# A nanobody against a VOC family protein from Actinomycetes

The target, a VOC family protein from Actinomycetes: MLFTPGPGAERLASVAATLTVDDLSATQELLTDLGAEIVAPITVTPNGRRLIARHPDGATFEYVSH

The starting nanobody, numbered sequentially along its chain: EVQLVESGGGLVQPGGSLRLSCAASGFTLSRFLSAWYRQAPGKGRELVAGIFINGLTAYADSVKGRFTISRDNAKNTLYLQMNSLRPEDTAVYYCAATARPSGGSGPAKTYWGQGTLVTVSS

A model of the two together, with the target as the first chain:
Amino acid sequence: MLFTPGPGAERLASVAATLTVDDLSATQELLTDLGAEIVAPITVTPNGRRLIARHPDGATFEYVSH
Amino acid sequence: EVQLVESGGGLVQPGGSLRLSCAASGFTLSRFLSAWYRQAPGKGRELVAGIFINGLTAYADSVKGRFTISRDNAKNTLYLQMNSLRPEDTAVYYCAATARPSGGSGPAKTYWGQGTLVTVSS
Repeated sequence: MLFTPGPGAERLASVAATLTVDDLSATQELLTDLGAEIVAPITVTPNGRRLIARHPDGATFEYVSH
Repeated sequence: EVQLVESGGGLVQPGGSLRLSCAASGFTLSRFLSAWYRQAPGKGRELVAGIFINGLTAYADSVKGRFTISRDNAKNTLYLQMNSLRPEDTAVYYCAATARPSGGSGPAKTYWGQGTLVTVSS
């Protein structure tokens, strides 16, 4: 955590992770329904595909499928 | 009253297994993105695994293949089965549930449990 604790969502989330899922399109739909922001759309990478989403609490995650 | 209560933490040797439970009350867990986070001493909280309302799961690379998240809707309970435990899995594990308010008009809210300590040590 660079800076950065206290209460609630104002505690600037310091969690960042790469998560593996089996279905990126379904994951994007579910994240959007939850109120997450798609920061980077589904993109081909050397190891598969990925998207980047900011969860509603402010934490940003990379989701990958292989 | 909304409540998440974790249990199942403890001391275990490397290579061992533990199953964490998170009992939810005051809301229906299956209508939330449900997740396990962990926080090691001196480090930030990290997302370990999540399960979406449709049952689709997501895992951090560091635990994929060793940990399994699951949800028992009848018991309103989230589980984390942890196999092949390593010293670097030592952390306080937190249950979390996130959803938008009914009607979808406000920002999503995350509810947190109190945490359960997992220690993996020889």

Every structure and outcome described here is a computed prediction, with no binding measurement behind it.

## CDR3 beside target L34 and P56

The first design makes the change A99G in the binder's CDR3 and outperforms the start by a wide margin in silico. Alanine and glycine alike only graze target L34, so the differences lie elsewhere. Binder F52 now meets target Y63, binder T98 rests on target P56, and binder T110 forms a hydrogen bond with target D57, while binder R100 leaves target L34 and G35. Glycine allows backbone angles that alanine disfavors, which may let the loop settle differently. A99G is carried forward in the running best.

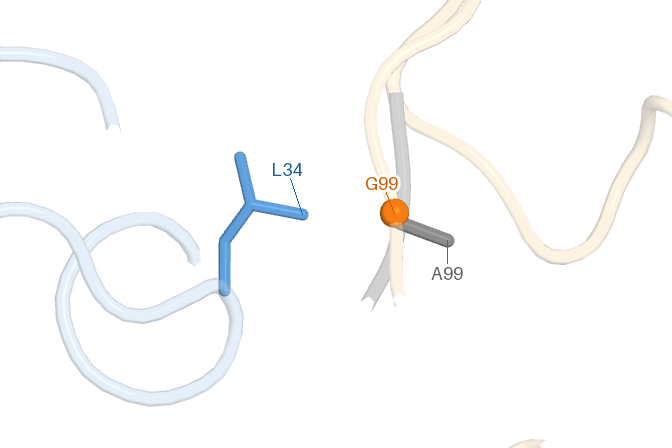
A99G beside target L34, with the old side chain in gray, the new one in orange and the target in blue. These views use one predicted model apiece and draw its polar contacts as dashes; the text counts only contacts that most of the models share.

Adding A108G and K109I gives a design that outperforms the running best in silico. Binder A108 sat against target P56, whereas glycine lightly brushes target L34, G35 and P56. At 109, a lysine with no steady partner becomes an isoleucine that just reaches target P56. Binder F52 and R100 gain contact with target L34, and R100 hydrogen-bonds to the backbone of target T32. In exchange, binder F52, T98 and T110 lose target Y63, L34 and D57, respectively. Neither change can be credited alone, and both are kept.

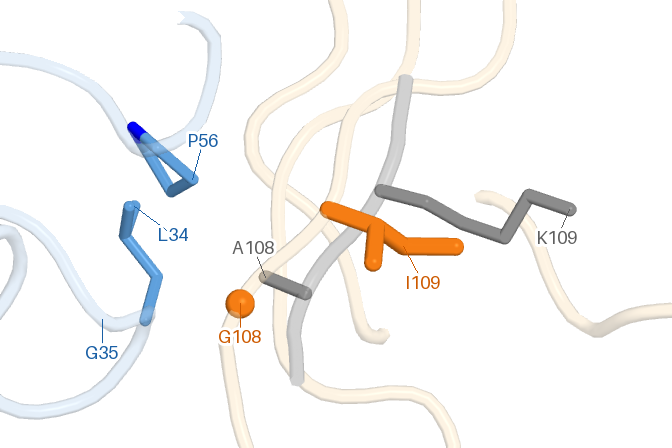
A108G and K109I near target L34, G35 and P56.

## CDR1 and CDR2 against the target helix

With F52H and L56V in CDR2, the design underperforms the running best heavily in silico. Binder F52 had covered T27, L30, L31 and L34 on the target helix, with binder L56 also against T27. The variant cannot be placed reliably, so its contacts are unknown. A more polar ring and a shorter aliphatic chain plausibly cover this largely nonpolar surface less well.

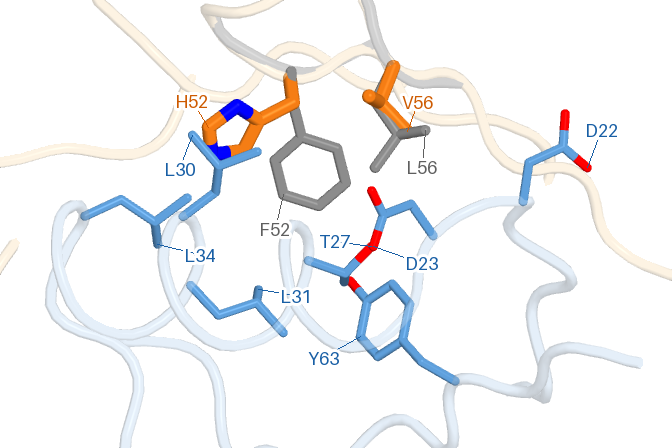
F52H and L56V laid onto the earlier pose, among target D22, D23, T27, L30, L31, L34 and Y63.

The pairing of L33V in CDR1 with I109L in CDR3 underperforms by a large margin in silico. In the running best, binder L33 lies against target L34, and binder I109 skims target P56. No dependable arrangement emerges for the variant. Valine may be too short to maintain the leucine-to-leucine contact, though this design does not separate the changes.

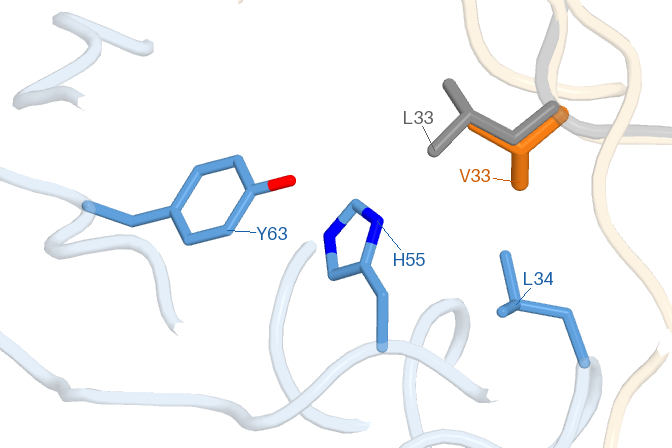
L33V superimposed on the earlier pose, with target L34, H55 and Y63.

## CDR2 along the target strand

A58D, made alone, sharply underperforms the running best in silico. The methyl group of binder A58 sits on target L19, next to the backbone hydrogen bond between binder Y59 and target T20. With aspartate, the binder's placement becomes uncertain. A likely reason is that this close, nonpolar contact has little room for a larger group and nothing to compensate for burying a charge.

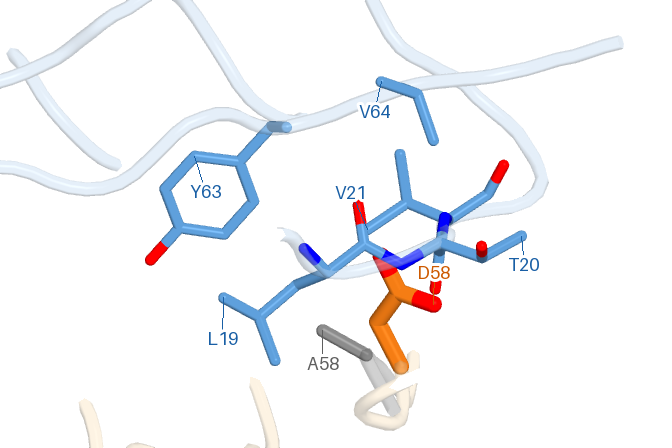
A58D laid onto the earlier pose, beside target L19, T20, V21, Y63 and V64.

The next design combines A58T with R100L and also underperforms severely in silico. Binder A58 had rested on target L19, while binder R100 lay along target L34 and hydrogen-bonded to the backbone of target T32 and D33. The nanobody now binds in a different predicted orientation, with its T58 hydrogen-bonded to the backbone of target L34 and its L100 grazing target D22. Either change could have unsettled the earlier arrangement.

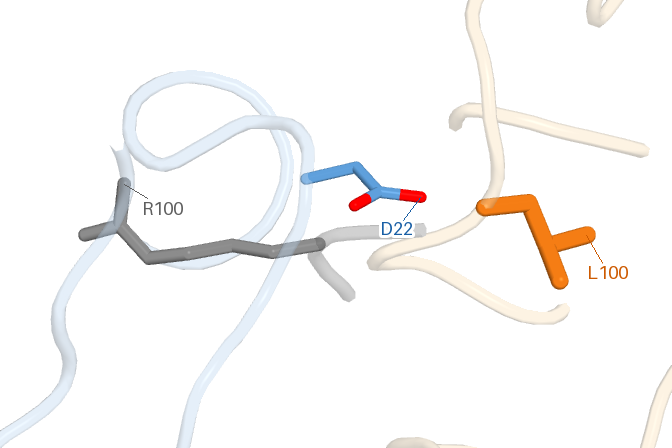
R100L near target D22, with the old binder laid onto the new pose.

Together, N54D and A58R underperform the running best by far in silico. Binder N54 had contacted target L30, and binder A58 target L19, but the variant has no trustworthy placement. Each change brings a charge toward a leucine, which probably suits neither site, and arginine adds considerable bulk beside the strand.

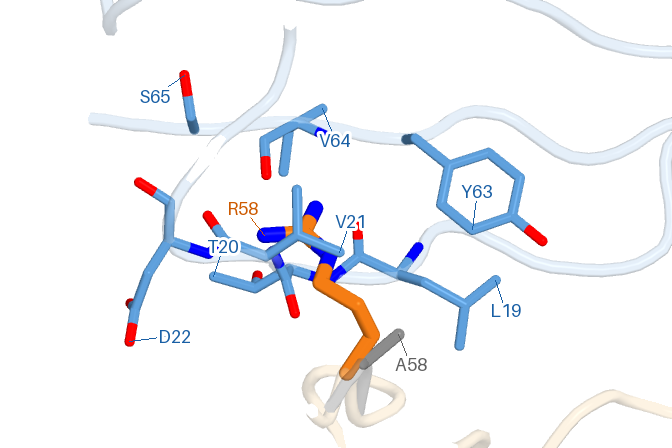
A58R superimposed on the earlier pose, with target L19 to D22 and Y63 to S65.

## The CDR3 edge and the helix face

A design carrying S34T and G108A underperforms greatly in silico. Binder residue 34 has no steady target contact as either serine or threonine. The restored alanine at 108 leans on target P56 again, binder R100 loses its hydrogen bond to target T32, and binder F52 trades target L34 for Y63. The added methyl may displace CDR3, although an effect of S34T within the nanobody cannot be excluded.

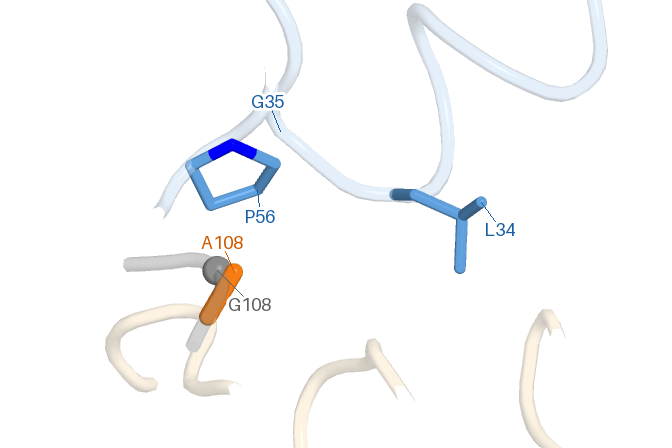
G108A next to target L34, G35 and P56.

When L56R accompanies G108I, the design underperforms the running best by a wide gap in silico. Binder L56 had lain against target T27, and binder G108 close to target L34, G35 and P56. The prediction leaves the new complex unresolved. A charge by the helix and a branched side chain in the glycine's place are both possible causes.

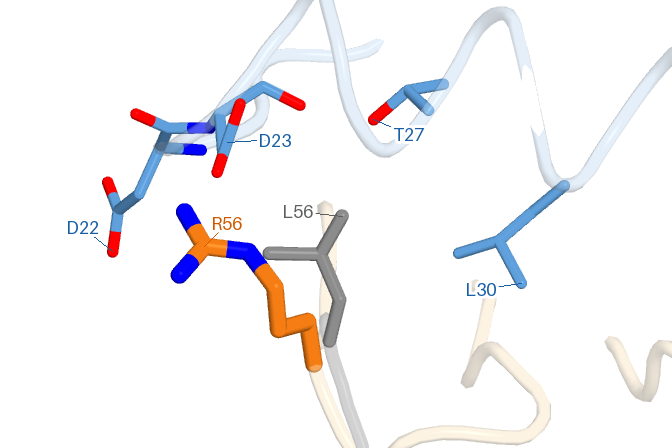
L56R laid onto the earlier pose, near target D22, D23, T27 and L30.

The single change I109V roughly matches the running best in silico. Valine, like isoleucine, makes only glancing contact with target P56, which suggests that the extra carbon contributes little at this edge. The running best retains I109.

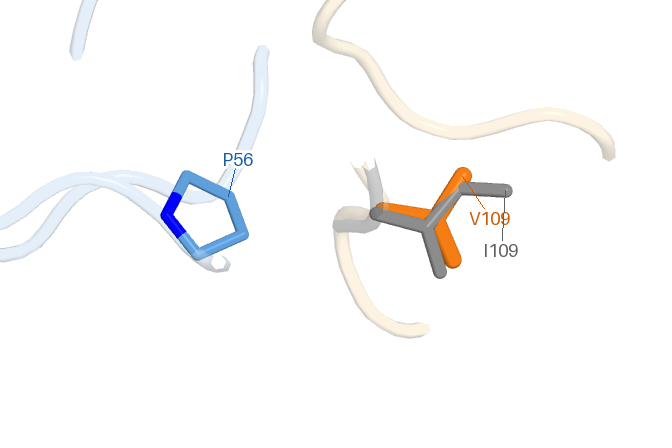
I109V beside target P56.

F52Y, also made alone, underperforms drastically in silico. It adds just a hydroxyl to the binder ring that covers target T27, L30, L31 and L34, yet the nanobody no longer finds a convincing position. The inference is that this patch needs a snug, nonpolar ring, since a hydroxyl takes up space and is costly to bury without a hydrogen-bond partner. The result with histidine fits that reading.

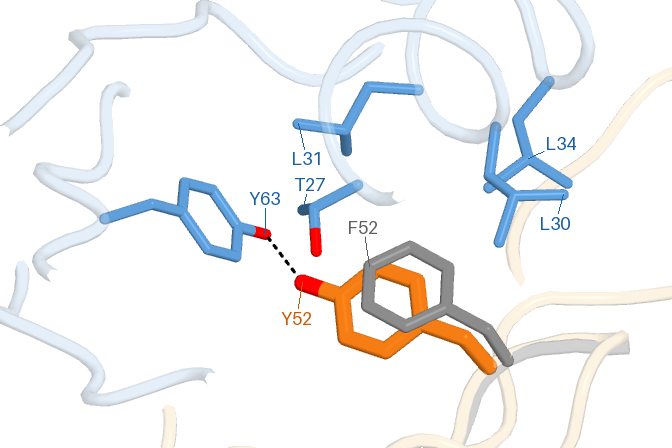
F52Y among target T27, L30, L31, L34 and Y63.

With T57S and R100Y, the design substantially underperforms the running best in silico. Binder T57 had only skimmed target T20 and V21, whereas binder R100 had bonded to the backbone of target T32 and D33 and rested on L34. No reliable new contacts can be assigned. Arginine is well suited to the exposed carbonyls at a helix end, and tyrosine may be unable to replace it, but T57S could share the blame.

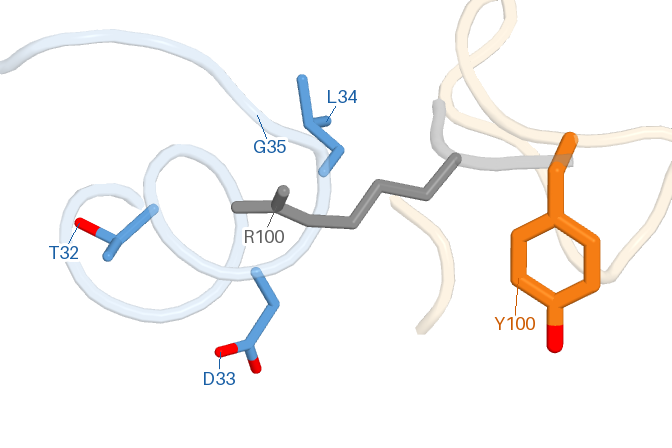
R100Y superimposed on the earlier pose, with target T32, D33, L34 and G35.

The aromatic pair T57Y and G108F underperforms by a large margin in silico. Both original binder residues touched the target lightly, T57 at target T20 and V21 and G108 at target L34, G35 and P56. The variant's placement is too uncertain to read. Light contact need not mean that there is room for a ring.

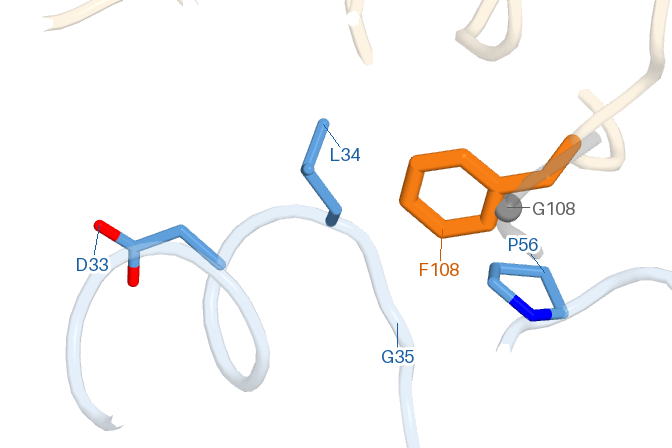
G108F with target D33, L34, G35 and P56.

On its own, G108F still heavily underperforms the running best in silico. The ring presses on target L34, G35 and P56, which glycine only brushed. Meanwhile binder R100 loses its hydrogen bond to target T32, and binder Y37 parts from target F61. Binder L56 moves from target T27 to V21, and binder F52 picks up target Y63. Bulk at 108 appears to buy local contact at the expense of the wider fit, in keeping with the alanine and isoleucine designs.

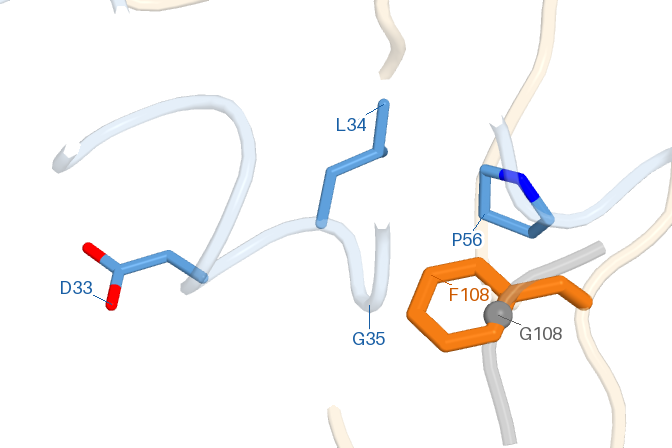
G108F as a single change, beside target D33, L34, G35 and P56.

## The loops around target L30, L34 and P56

Combining I53S with I109L produces a design that outperforms the running best in silico. Binder I53 had rested on target L30, which serine only grazes, and leucine at 109 keeps the same faint contact with target P56. The contacts do not explain the gain. Both changes pass into the new running best.

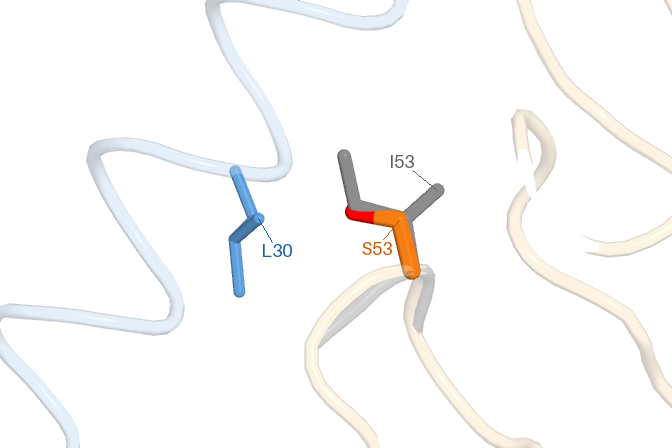
I53S beside target L30.

On this background, G99Y with R100Q underperforms severely in silico. The tyrosine brushes target L34 and P56, where glycine brushed only L34. Glutamine lies on target G35, without the arginine's contact with target L34 or its bonds to the T32 and D33 backbone. The nanobody shifts: its Y37 leaves target F61, its F52 exchanges target L34 for Y63, and its L56 moves from target T27 to V21 and L30. Lost loop flexibility, lost hydrogen bonds or both may be responsible.

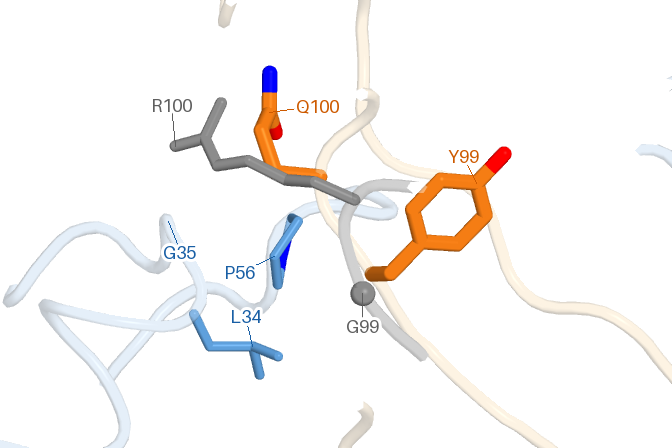
G99Y and R100Q near target L34, G35 and P56, with the old binder laid onto the new pose.

L33T and N54W together fall far short, underperforming the running best in silico. Binder L33 and N54 had met the target helix at L34 and L30, respectively, and the variant has no well-defined position. Threonine is shorter and more polar than leucine, and tryptophan much larger than asparagine, so either could spoil the fit.

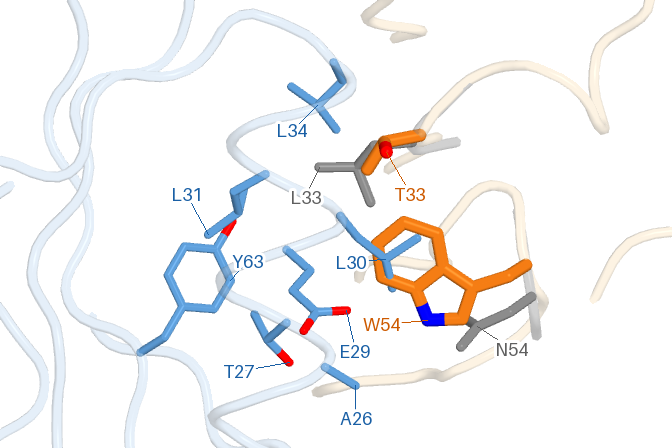
L33T and N54W laid onto the earlier pose, with target A26, T27, E29, L30, L31, L34 and Y63.

A design with N54L and T57I underperforms in silico, though less steeply. Binder residue 54 still lies on target L30, and residue 57 still skims target T20 and V21. Binder L56 slides from target T27 to V21, binder F52 adds target Y63, and binder T110 hydrogen-bonds to target D57. These contacts offer no clear cause, but making both positions nonpolar brings no predicted benefit.

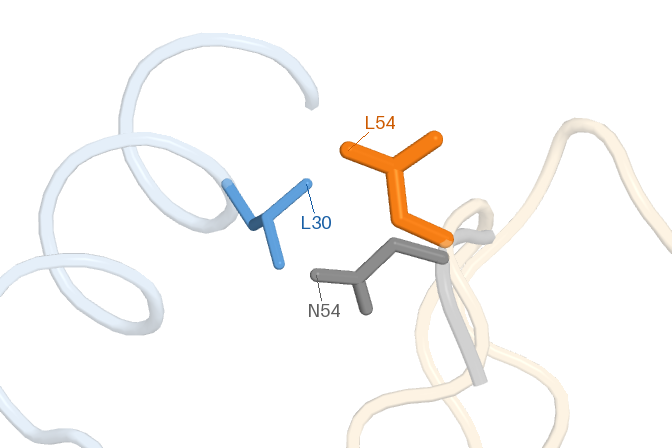
N54L against target L30.

The change L109V leaves the design about level with the running best in silico. Either side chain just reaches target P56, and binder N54 loses its contact with target L30 at no evident cost. L109 stays. Because valine performs like both isoleucine and leucine here, the earlier gain from I53S with I109L probably owes more to the serine.

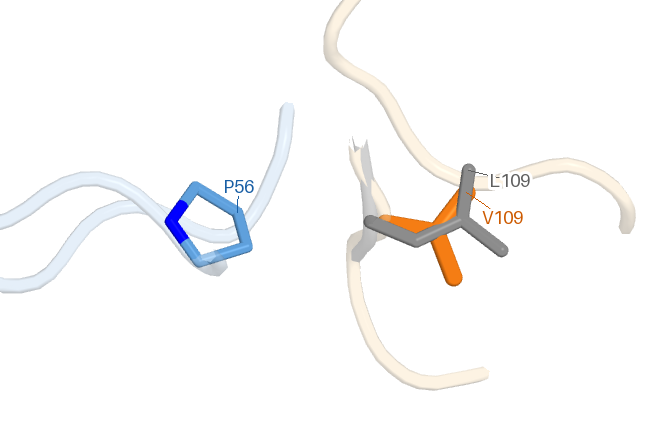
L109V next to target P56.

## The interface as a whole

The best design overall carries I53S, A99G, A108G and K109L. It far outperforms the start in silico, and its interface is predicted with confidence.

Its sequence: EVQLVESGGGLVQPGGSLRLSCAASGFTLSRFLSAWYRQAPGKGRELVAGIFSNGLTAYADSVKGRFTISRDNAKNTLYLQMNSLRPEDTAVYYCAATGRPSGGSGPGLTYWGQGTLVTVSS

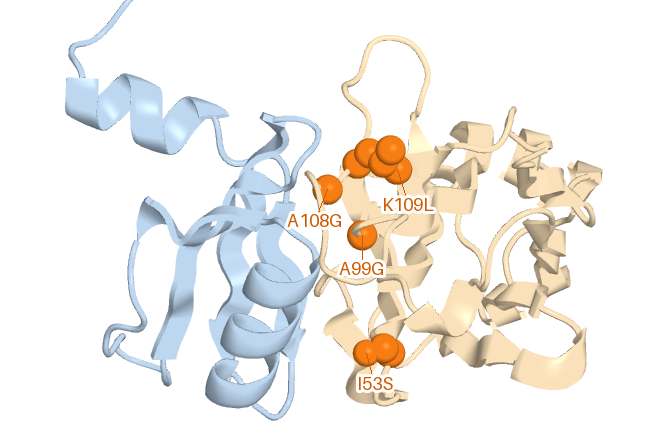
The whole final complex, with the target in pale blue, the binder in pale orange and side chains that differ from the start as orange spheres.

On the target helix, the predictions favor nonpolar side chains of closely matched size. Binder F52 covers target T27, L30, L31 and L34, flanked by binder L33 on target L34 and binder L56 on target T27. The evidence is strongest for F52, where even an added hydroxyl is costly. Beside target L30, the small polar binder residues S53 and N54 fare well, so the preference for nonpolar groups does not seem to extend across CDR2.

Along the target strands, the favored designs keep a small, uncharged alanine at binder 58 against target L19. Binder Y59 pairs backbone to backbone with target T20, which also forms a hydrogen bond with binder D61 and touches binder K64. In the nanobody framework, L47 covers target L19 and F61, and Y37 meets target F61, although these supporting positions are never varied.

In CDR3, the predictions favor glycine at 99 and 108, with T98 resting on target P56 and R100 bonding to the backbone of target T32 and D33. Every design that replaces this arginine fares poorly, though each carries another change too. Binder position 109 accepts isoleucine, leucine or valine. The changes to avoid, on these predictions, are a polar ring at 52, charge or bulk at 58, a large side chain at 108, and anything that pulls R100 away from the end of the target helix.